Client: The target is a DUF3572 domain-containing protein from Devosiaceae: MRDRVDTQELLAVGDACLSWLAADVNELERFMALAGYSPQRLRESVGTRALAEGLVDYFGRHEALLLAMCANAGLDVNRVMRLWHGLNPQS

The starting antibody Fv, with heavy (HC) and light (LC) chains each numbered sequentially, is: VH: QITLKESGPTLVKPTQTLTLTCSFSGFSFSTKNLQVGWIRQPPGKALEWLALINGLLGFSHTTSLKTRLTISKDTSKNQVVLTMTNMDPVDTATYYCARVRFRRPSGSMSLDIWGQGTTVTVSS VL: ELVLTQPPSVSAAPGQKVTISCSGSSSNIVNGIPSWYQQLPGTAPKLLIYDSNKRPSGIPDRFSGSKSGTSATLGITGLQTGDEADYYCGTRIFRSFSVVFGGGTELTVL

A model of the two together, with the target as the first chain:
């Protein structure tokens, strides 16, 4: 609805989220189960805005995971939360 | 100590399908977290990335090779299998499998253990 | 276009220091965190440096790496004749699970 989310920033943060999860297949599979990704759907979605949106939403809803990734990747937590808020304006 | 070893035919005719196997040993049977990449190197040329398997998720190169490559895992045999269709003489190369690490916190990929390679010649 | 550029060759005398550069054709590509590989003649590549500056166990500290902006550098001090090899940088392609390698650098120790 309000599409004020910067696409390049969203894609960059989404990629950081994806690479974080990819370090442990169990964590990646947990994301897939909760976000409704089959192996085939995930494979087709790599690099897309839709996957980046799902990843940012997942991290925004799991504070401990978000904090761990941001602290270690040198990402500003507030940057990720602004993206999450842009995707979820009712909260 | 984990080791990886490539196996498959050394000679393939044009248009045939190449099947390569990466066997790994010295690994606990929690193989779900084993991530394996395939890389090739034509004679005298640079390394070229082919594909990754991450758990049960296979990812082929996104360019002209994408439609020719399939990568899968055979958990019963502790093996990763690469299949490449419609072989051509330009595909003559040494083929490597390697263990892939997605590093935290950086998100980088590195290949920390390599097989010895297997040379495949595509010729009539 | 996903290209990592390395010099085709470098040379130095035993005991000297050499550096090998790796730069992207696009800042998005090289803002990745490169790794470095050594390929001795007739052998498989071996990981020398990961995360731009970290050494796996067994790699001597005369091998070092650094990154600045869109460029990465492999440094080798105390050069030995056994260091004659091809050296490749590699990095994850942004938003994919693919790797791009540089064209390789042939190190000659004279």
């Amino acid at each position: 609805m309000r599409d004020r989310v910067d696409t390049q920033e969203l894609l960059a943060v989404g990629d950081a989220c994806l690479s974080w999860l990819a370090a442990d297949v169990n964590e990646l599979e947990r994301f897939m189960a909760l976000a409704g990704y089959s192996p085939q759907r995930l494979r087709e979605s790599v690099g897309t805005r839709a996957l980046a949106e799902g990843l940012v939403d997942y991290f925004g809803r799991h504070e401990a995971l978000l904090l761990a990734m941001c602290a270690n990747a040198g990402l500003d937590v507030n940057r990720v939360m602004r993206l999450w808020h842009g995707l979820n304006p009712q909260s | 100590q984990i080791t990886l070893k490539e196996s498959g035919p050394t000679l393939v005719k044009p248009t045939q399908t190449l099947t390569l196997t990466c066997s790994f040993s010295g690994f606990s049977f929690s193989t779900k977290n084993l991530q394996v990449g395939w890389i090739r190197q034509p004679p005298g040329k640079a390394l070229e990335w082919l594909a990754l398997i991450n758990g049960l998720l296979g990812f082929s190169h996104t360019t002209s090779l994408k439609t020719r490559l399939t990568i899968s895992k055979d958990t019963s045999k502790n093996q990763v299998v690469l299949t490449m269709t419609n072989m051509d003489p330009v595909d003559t190369a040494t083929y490597y499998c390697a263990r892939v690490r997605f590093r935290r916190p950086s998100g980088s990929m590195s290949l920390d253990i390599w097989g010895q390679g297997t040379t495949v010649t595509v010729s009539s | 276009e996903l290209v990592l550029t390395q010099p085709p060759s470098v040379s130095a005398a035993p005991g000297q220091k050499v550096t090998i550069s790796c730069s992207g054709s696009s800042s998005n590509i090289v803002n990745g965190i490169p790794s470095w590989y050594q390929q001795l003649p007739g052998t498989a590549p071996k990981l020398l440096i990961y995360d731009s500056n970290k050494r796996p166990s067994g790699i001597p500290d005369r091998f070092s790496g650094s990154k600045s902006g869109t460029s990465a550098t492999l440094g080798i001090t105390g050069l030995q004749t056994g260091d004659e090899a091809d050296y490749y940088c590699g990095t994850r392609i942004f938003r994919s699970f693919s790797v791009v390698f540089g064209g390789g650098t042939e190190l000659t120790v004279l």

Consultant: Every structure and binding change discussed here is computed, not measured.

Client: In the HC's first binding loop, Asn33 hydrogen-bonds to the backbone of target Val25. In its second, the Gly58 backbone bonds to target Arg43. Does HC Asn33Asp + Gly58Arg weaken or strengthen binding?

Consultant: It greatly weakens predicted binding, leaving no reliable pose. The new arginine might repel target Arg43, but either edit could be responsible.

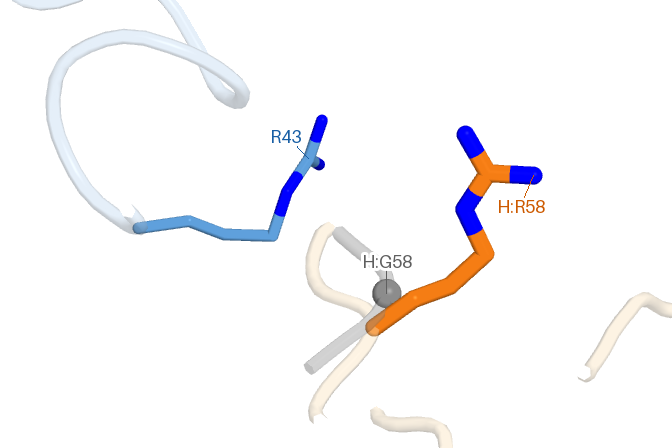
HC Gly58Arg beside target Arg43, with the old residue gray, the new one orange and the target blue. Each close-up shows one of several predicted models, with close polar atoms joined by dashes; only those that persist from model to model count as bonds in the text.

Client: HC Gly55 grazes target Val25. HC Arg104, in the third loop, lies against target Trp20 and Ala23, bonds to the Trp20 backbone and forms a salt bridge with Glu27. What does HC Gly55Phe + Arg104Gln do to affinity?

Consultant: It reduces predicted affinity, and the pose is uncertain. Glutamine cannot form that salt bridge, though the bulky phenylalanine may also contribute.

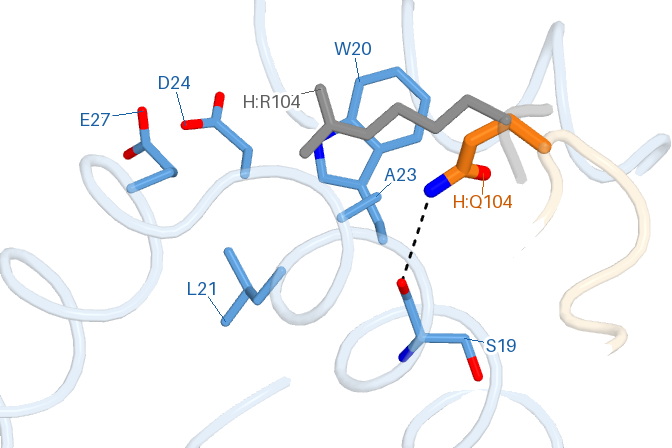
HC Arg104Gln with target Trp20, Ala23 and Glu27.

Client: HC Gln35 bonds to the backbone of target Ala22, and HC Gly58 to target Arg43. Suppose HC Gln35Met + Gly58Glu is introduced. What happens?

Consultant: Binding is expected to weaken sharply. No dependable contacts emerge. Methionine lacks glutamine's hydrogen-bond donor, a possible cause that this pair cannot isolate.

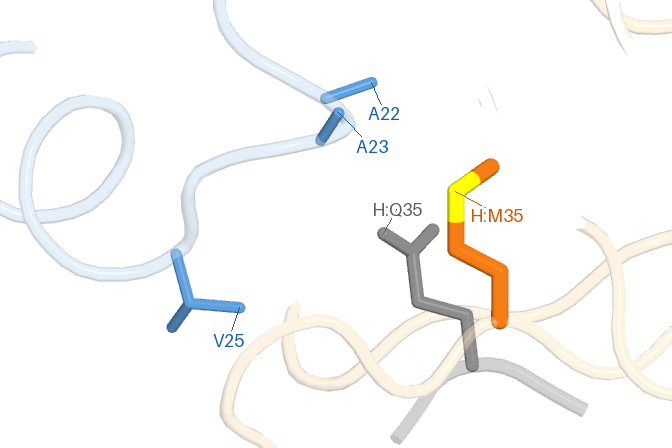
HC Gln35Met with target Ala22, Ala23 and Val25.

Client: In the third loop, HC Pro105 rests on target Asn72 and HC Gly107 brushes target Ser19. Is it correct that HC Pro105Gln + Gly107Tyr outperforms the incumbent, the best design so far?

Consultant: No, it is predicted to underperform badly, with no clear placement. Proline restricts a backbone and glycine permits unusual turns, so replacing both may reshape the loop.

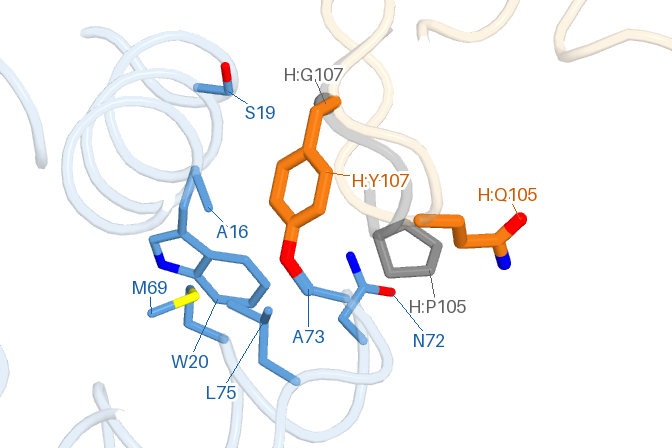
HC Pro105Gln + Gly107Tyr with target Ser19, Trp20 and Asn72.

Client: Does HC Asn33Phe, replacing the asparagine bonded to the backbone of target Val25, weaken or strengthen binding?

Consultant: It weakens modelled binding severely. The pose is unresolved, but a phenyl ring cannot supply that hydrogen bond and may be too bulky here.

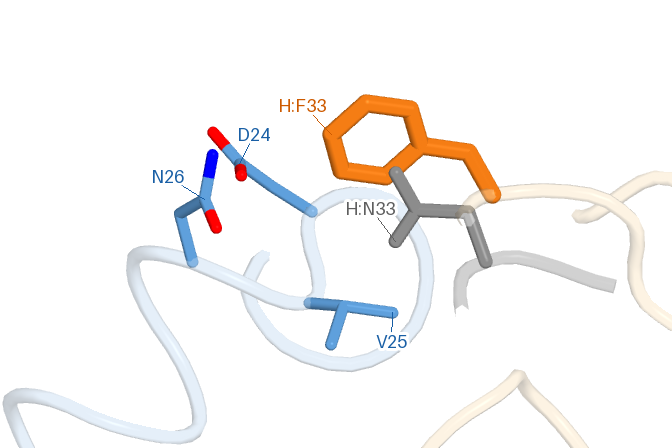
HC Asn33Phe with target Asp24, Val25 and Asn26.

Client: What does HC Gln35Thr do to affinity, given the glutamine's bond to the backbone of target Ala22?

Consultant: It reduces predicted affinity greatly, without a trustworthy pose. Threonine is polar but short, which suggests that this position needs reach as well as a hydrogen-bonding group.

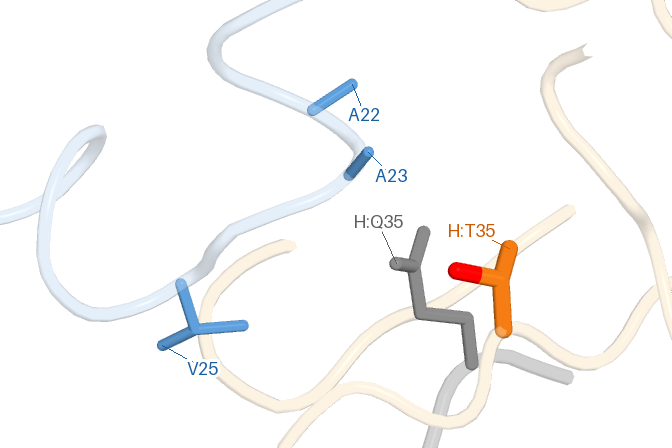
HC Gln35Thr with target Ala22, Ala23 and Val25.

Client: In the LC's third loop, Arg92 forms a salt bridge with target Asp15, and Phe94 lies against target Ala12 and Asp15. Suppose LC Arg92Gln + Phe94Arg goes in. What follows?

Consultant: Much weaker predicted binding, with no settled arrangement. The step removes a charge pair and an aromatic surface together, and the relocated positive charge apparently cannot compensate.

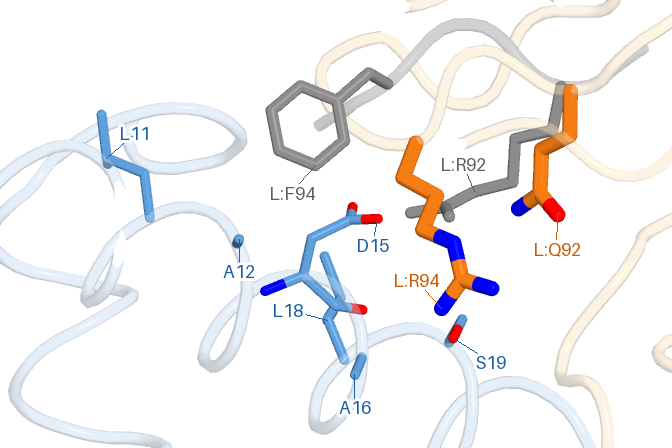
LC Arg92Gln + Phe94Arg laid onto the incumbent's pose, near target Ala12 and Asp15.

Client: HC Arg104 engages target Trp20, Ala23 and Glu27. Is it correct that HC Arg104Ser outperforms the incumbent?

Consultant: No, its computed binding falls far short, and its contacts are uncertain. This single edit points to the arginine itself, probably because serine has neither the length to lie along Trp20 nor the charge to pair with Glu27.

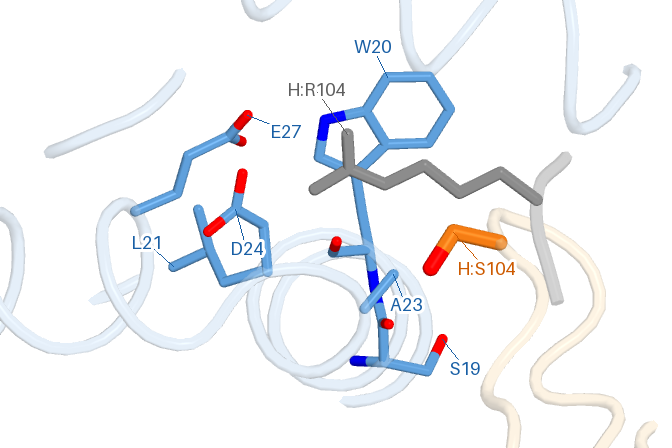
HC Arg104Ser laid onto the incumbent's pose, near target Trp20, Ala23 and Glu27.

Client: HC Phe59 sits against target Arg43 and Val46, and HC Pro105 against target Asn72. Does HC Phe59Leu + Pro105Arg weaken or strengthen binding?

Consultant: It weakens binding greatly in the prediction, with no convincing pose. Leucine may cover less surface than the ring, or the arginine may disturb its loop.

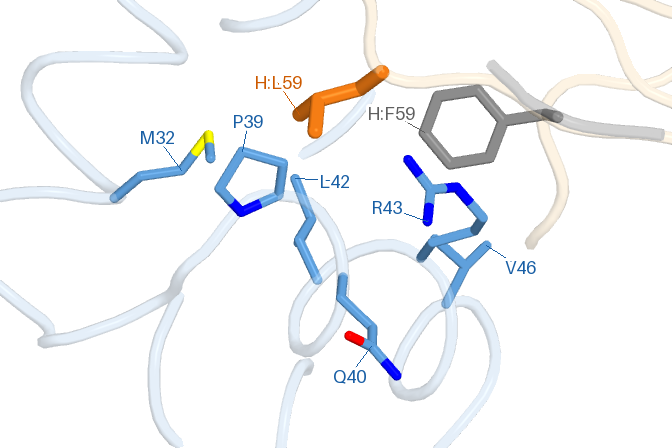
HC Phe59Leu laid onto the incumbent's pose, near target Leu42, Arg43 and Val46.

Client: HC Asn54 skims target Ala22, Val25 and Leu28, and HC Gly55 just reaches Val25. What does HC Asn54Thr + Gly55Pro do to affinity?

Consultant: Predicted affinity drops steeply, and no reliable pose remains. Such light contacts explain little; proline may force a backbone shape that the second loop cannot accommodate.

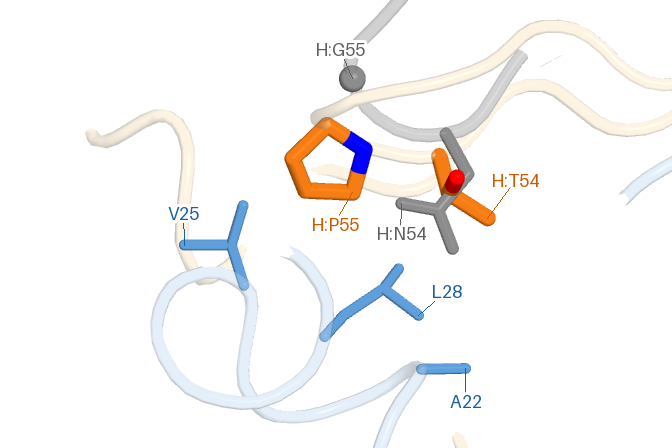
HC Asn54Thr + Gly55Pro with target Ala22, Val25 and Leu28.

Client: HC Gly58 has its backbone bond to target Arg43, while HC Asp112, in the third loop, has no consistent target contact. Suppose HC Gly58Asp + Asp112Ser is introduced. What happens?

Consultant: Binding is predicted to improve, and both edits enter the incumbent. HC Asp58 keeps the backbone bond, and HC Ser112 still makes no lasting contact. HC Lys32 loses a hydrogen bond to target Asn26, and HC Leu57 its packing against target Met32, so the contacts do not explain the gain. An acid near Arg43 might help, but no salt bridge appears, and glutamate here was part of a losing pair.

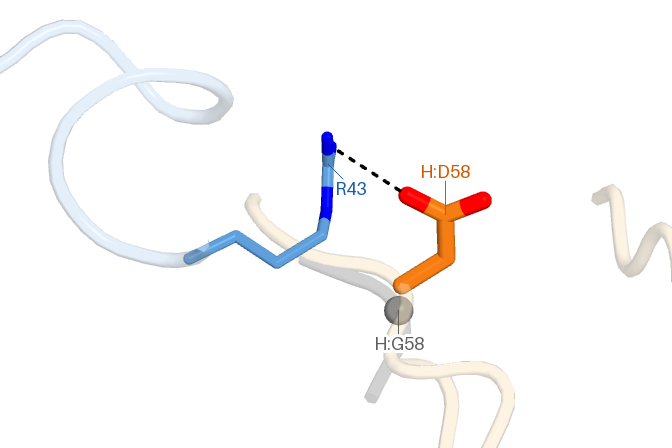
HC Gly58Asp beside target Arg43.

Client: Is it correct that LC Arg92Leu, replacing the salt-bridge partner of target Asp15, outperforms this new incumbent?

Consultant: No, it underperforms in predicted binding. The pose shifts, and the leucine only grazes target Asn72. HC Lys32 gains packing against target Glu29, and HC Gln35 and Asn54 gain bonds to the target backbone. However, HC Phe102 stops packing against target Ala22, and HC Arg104 loses its hold on target Trp20. The salt bridge probably helps position the whole binder.

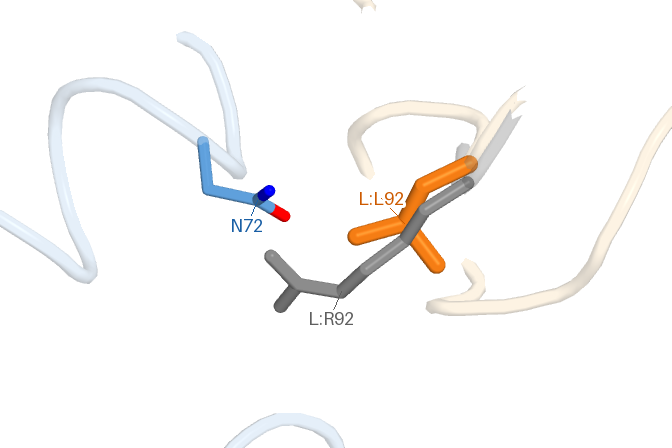
LC Arg92Leu near target Asn72, with the old binder laid onto the new pose.

Client: HC Leu56, in the second loop, nestles against target Val25 and Glu29. Does HC Leu56Arg weaken or strengthen binding?

Consultant: It weakens predicted binding drastically, leaving the placement in doubt. Despite the nearby glutamate, this spot seems to suit a compact nonpolar side chain better than a long charged one.

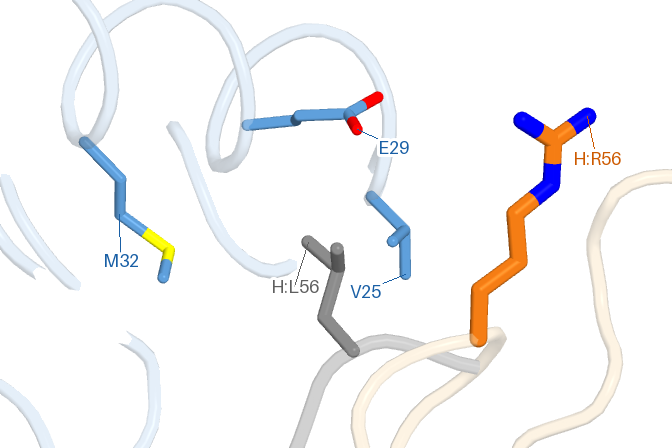
HC Leu56Arg laid onto the incumbent's pose, near target Val25, Glu29 and Met32.

Client: HC Asn33 still bonds to the backbone of target Val25. What does HC Asn33Gln do to affinity?

Consultant: It raises predicted affinity and joins the incumbent. Glutamine keeps that bond, adds another to target Asp24 and packs against Val25. One extra methylene probably extends the amide's reach. Phenylalanine and aspartate, both in losing variants, lack its hydrogen-bond donor.

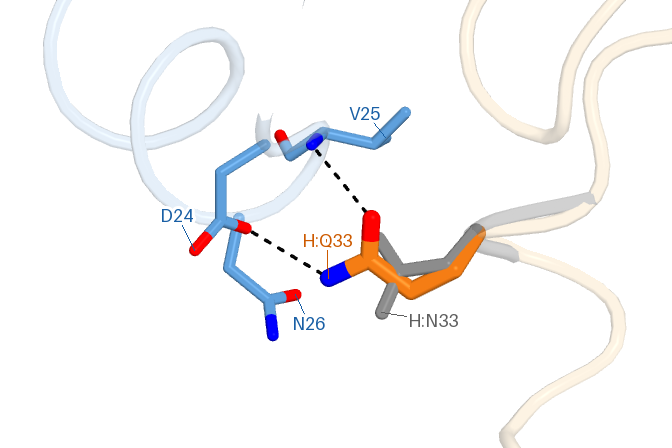
HC Asn33Gln with target Asp24, Val25 and Asn26.

Client: HC Phe102 covers target Ala22 and Ala23, HC Arg104 engages target Trp20, Ala23 and Glu27, and LC Phe97 meets target Leu18 and Ala22. Suppose HC Phe102Val + HC Arg104Val + LC Phe97Ile goes in. What follows?

Consultant: Binding is expected to weaken greatly, with no credible pose. All three side chains shrink, probably leaving the target helix poorly covered. The earlier serine edit suggests that losing the arginine could be enough.

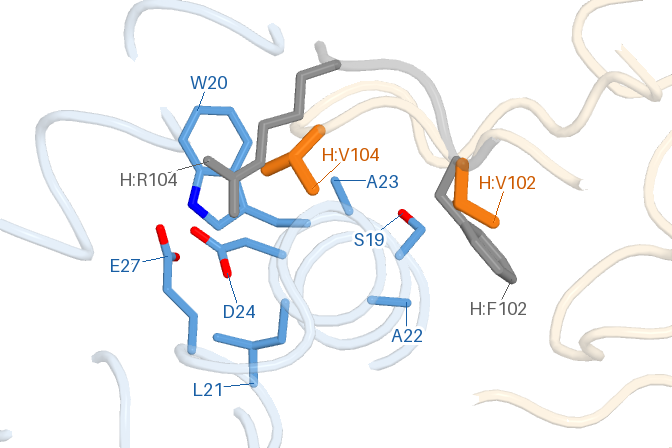
HC Phe102Val + Arg104Val laid onto the incumbent's pose, near target Trp20, Ala22, Ala23 and Glu27.

Client: HC Asn54 now rests on target Val25, HC Pro105 meets target Asn72, and HC Gly107 brushes target Ser19. Is it correct that HC Asn54Ile + Pro105Ser + Gly107Ser outperforms the incumbent?

Consultant: Yes, it is predicted to bind better, and all three edits carry forward. Their contacts are light: HC Ile54 with target Ala22, Val25 and Leu28, HC Ser105 with target Asn72 and Ala73, and HC Ser107 with target Asp15, Ala16 and Ser19. LC Phe97 regains packing against target Val46, while HC Gln35 loses it against target Val25, and HC Leu56 against Val25 and Leu28. These exchanges do not clearly explain the gain, and no single edit can take credit.

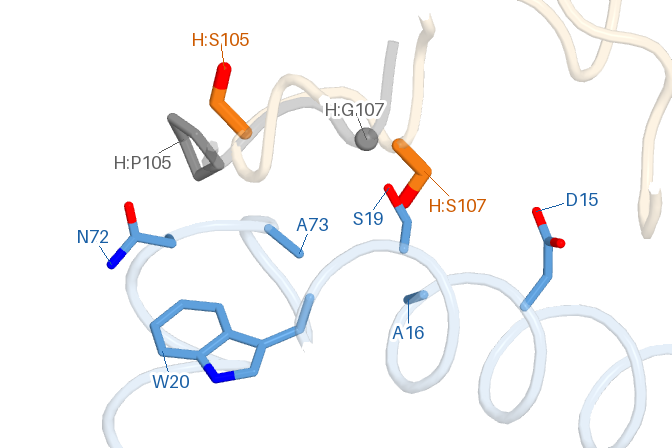
HC Pro105Ser + Gly107Ser with target Asp15, Ser19, Asn72 and Ala73.

Client: HC Gly55 grazes target Val25, HC Phe102 covers target Ala22 and Ala23, and LC Phe94 lies against target Leu11, Ala12 and Asp15. Does HC Gly55Ala + HC Phe102Tyr + LC Phe94Leu weaken or strengthen binding?

Consultant: It weakens modelled binding sharply, and the pose becomes unreliable. The added methyl or hydroxyl may crowd its surroundings, or leucine may pack less well than the ring.

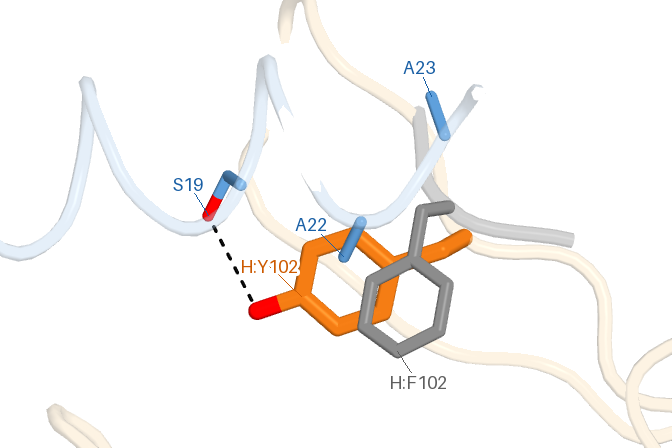
HC Phe102Tyr with target Ser19, Ala22 and Ala23.

Client: Which design is best overall?

Consultant: The one carrying HC Asn33Gln + Asn54Ile + Gly58Asp + Pro105Ser + Gly107Ser + Asp112Ser, with the LC unchanged. It has a confidently modelled interface and far better predicted binding than the start: VH: QITLKESGPTLVKPTQTLTLTCSFSGFSFSTKQLQVGWIRQPPGKALEWLALIIGLLDFSHTTSLKTRLTISKDTSKNQVVLTMTNMDPVDTATYYCARVRFRRSSSSMSLSIWGQGTTVTVSS VL: ELVLTQPPSVSAAPGQKVTISCSGSSSNIVNGIPSWYQQLPGTAPKLLIYDSNKRPSGIPDRFSGSKSGTSATLGITGLQTGDEADYYCGTRIFRSFSVVFGGGTELTVL

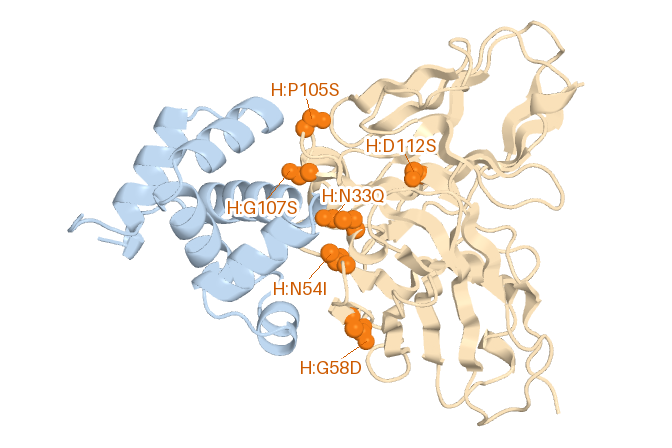
The final complex, with the target pale blue, the binder pale orange and the changed side chains as orange spheres.

Client: What does this target want from a binder?

Consultant: The predictions favor positive charges facing its acids: LC Arg92 at target Asp15, HC Arg104 at Glu27 and HC Lys32 at Glu29. They also favor glutamines at HC 33 and 35, long enough to bond to target Asp24 and the backbone of Val25 and Ala22. Single edits support both arginines and both glutamines.

Large nonpolar side chains supply much of the modelled packing. HC Phe102 and LC Phe94 and Phe97 line the target helix from Leu11 to Ala23, HC Phe59 meets target Leu42 and Arg43, and HC Leu57 meets target Met32 and Pro39. LC Arg95 links target Asp15 and Gly47. The phenylalanines change only in combinations, and HC Lys32, HC Leu57 and LC Arg95 never change, so their individual importance is less certain.

The predictions argue against removing either salt-bridging arginine, shortening HC Gln35, or placing phenylalanine at HC 33 or arginine at HC 56. More tentatively, they favor keeping glycine at HC 55 and small residues at HC 105 and 107.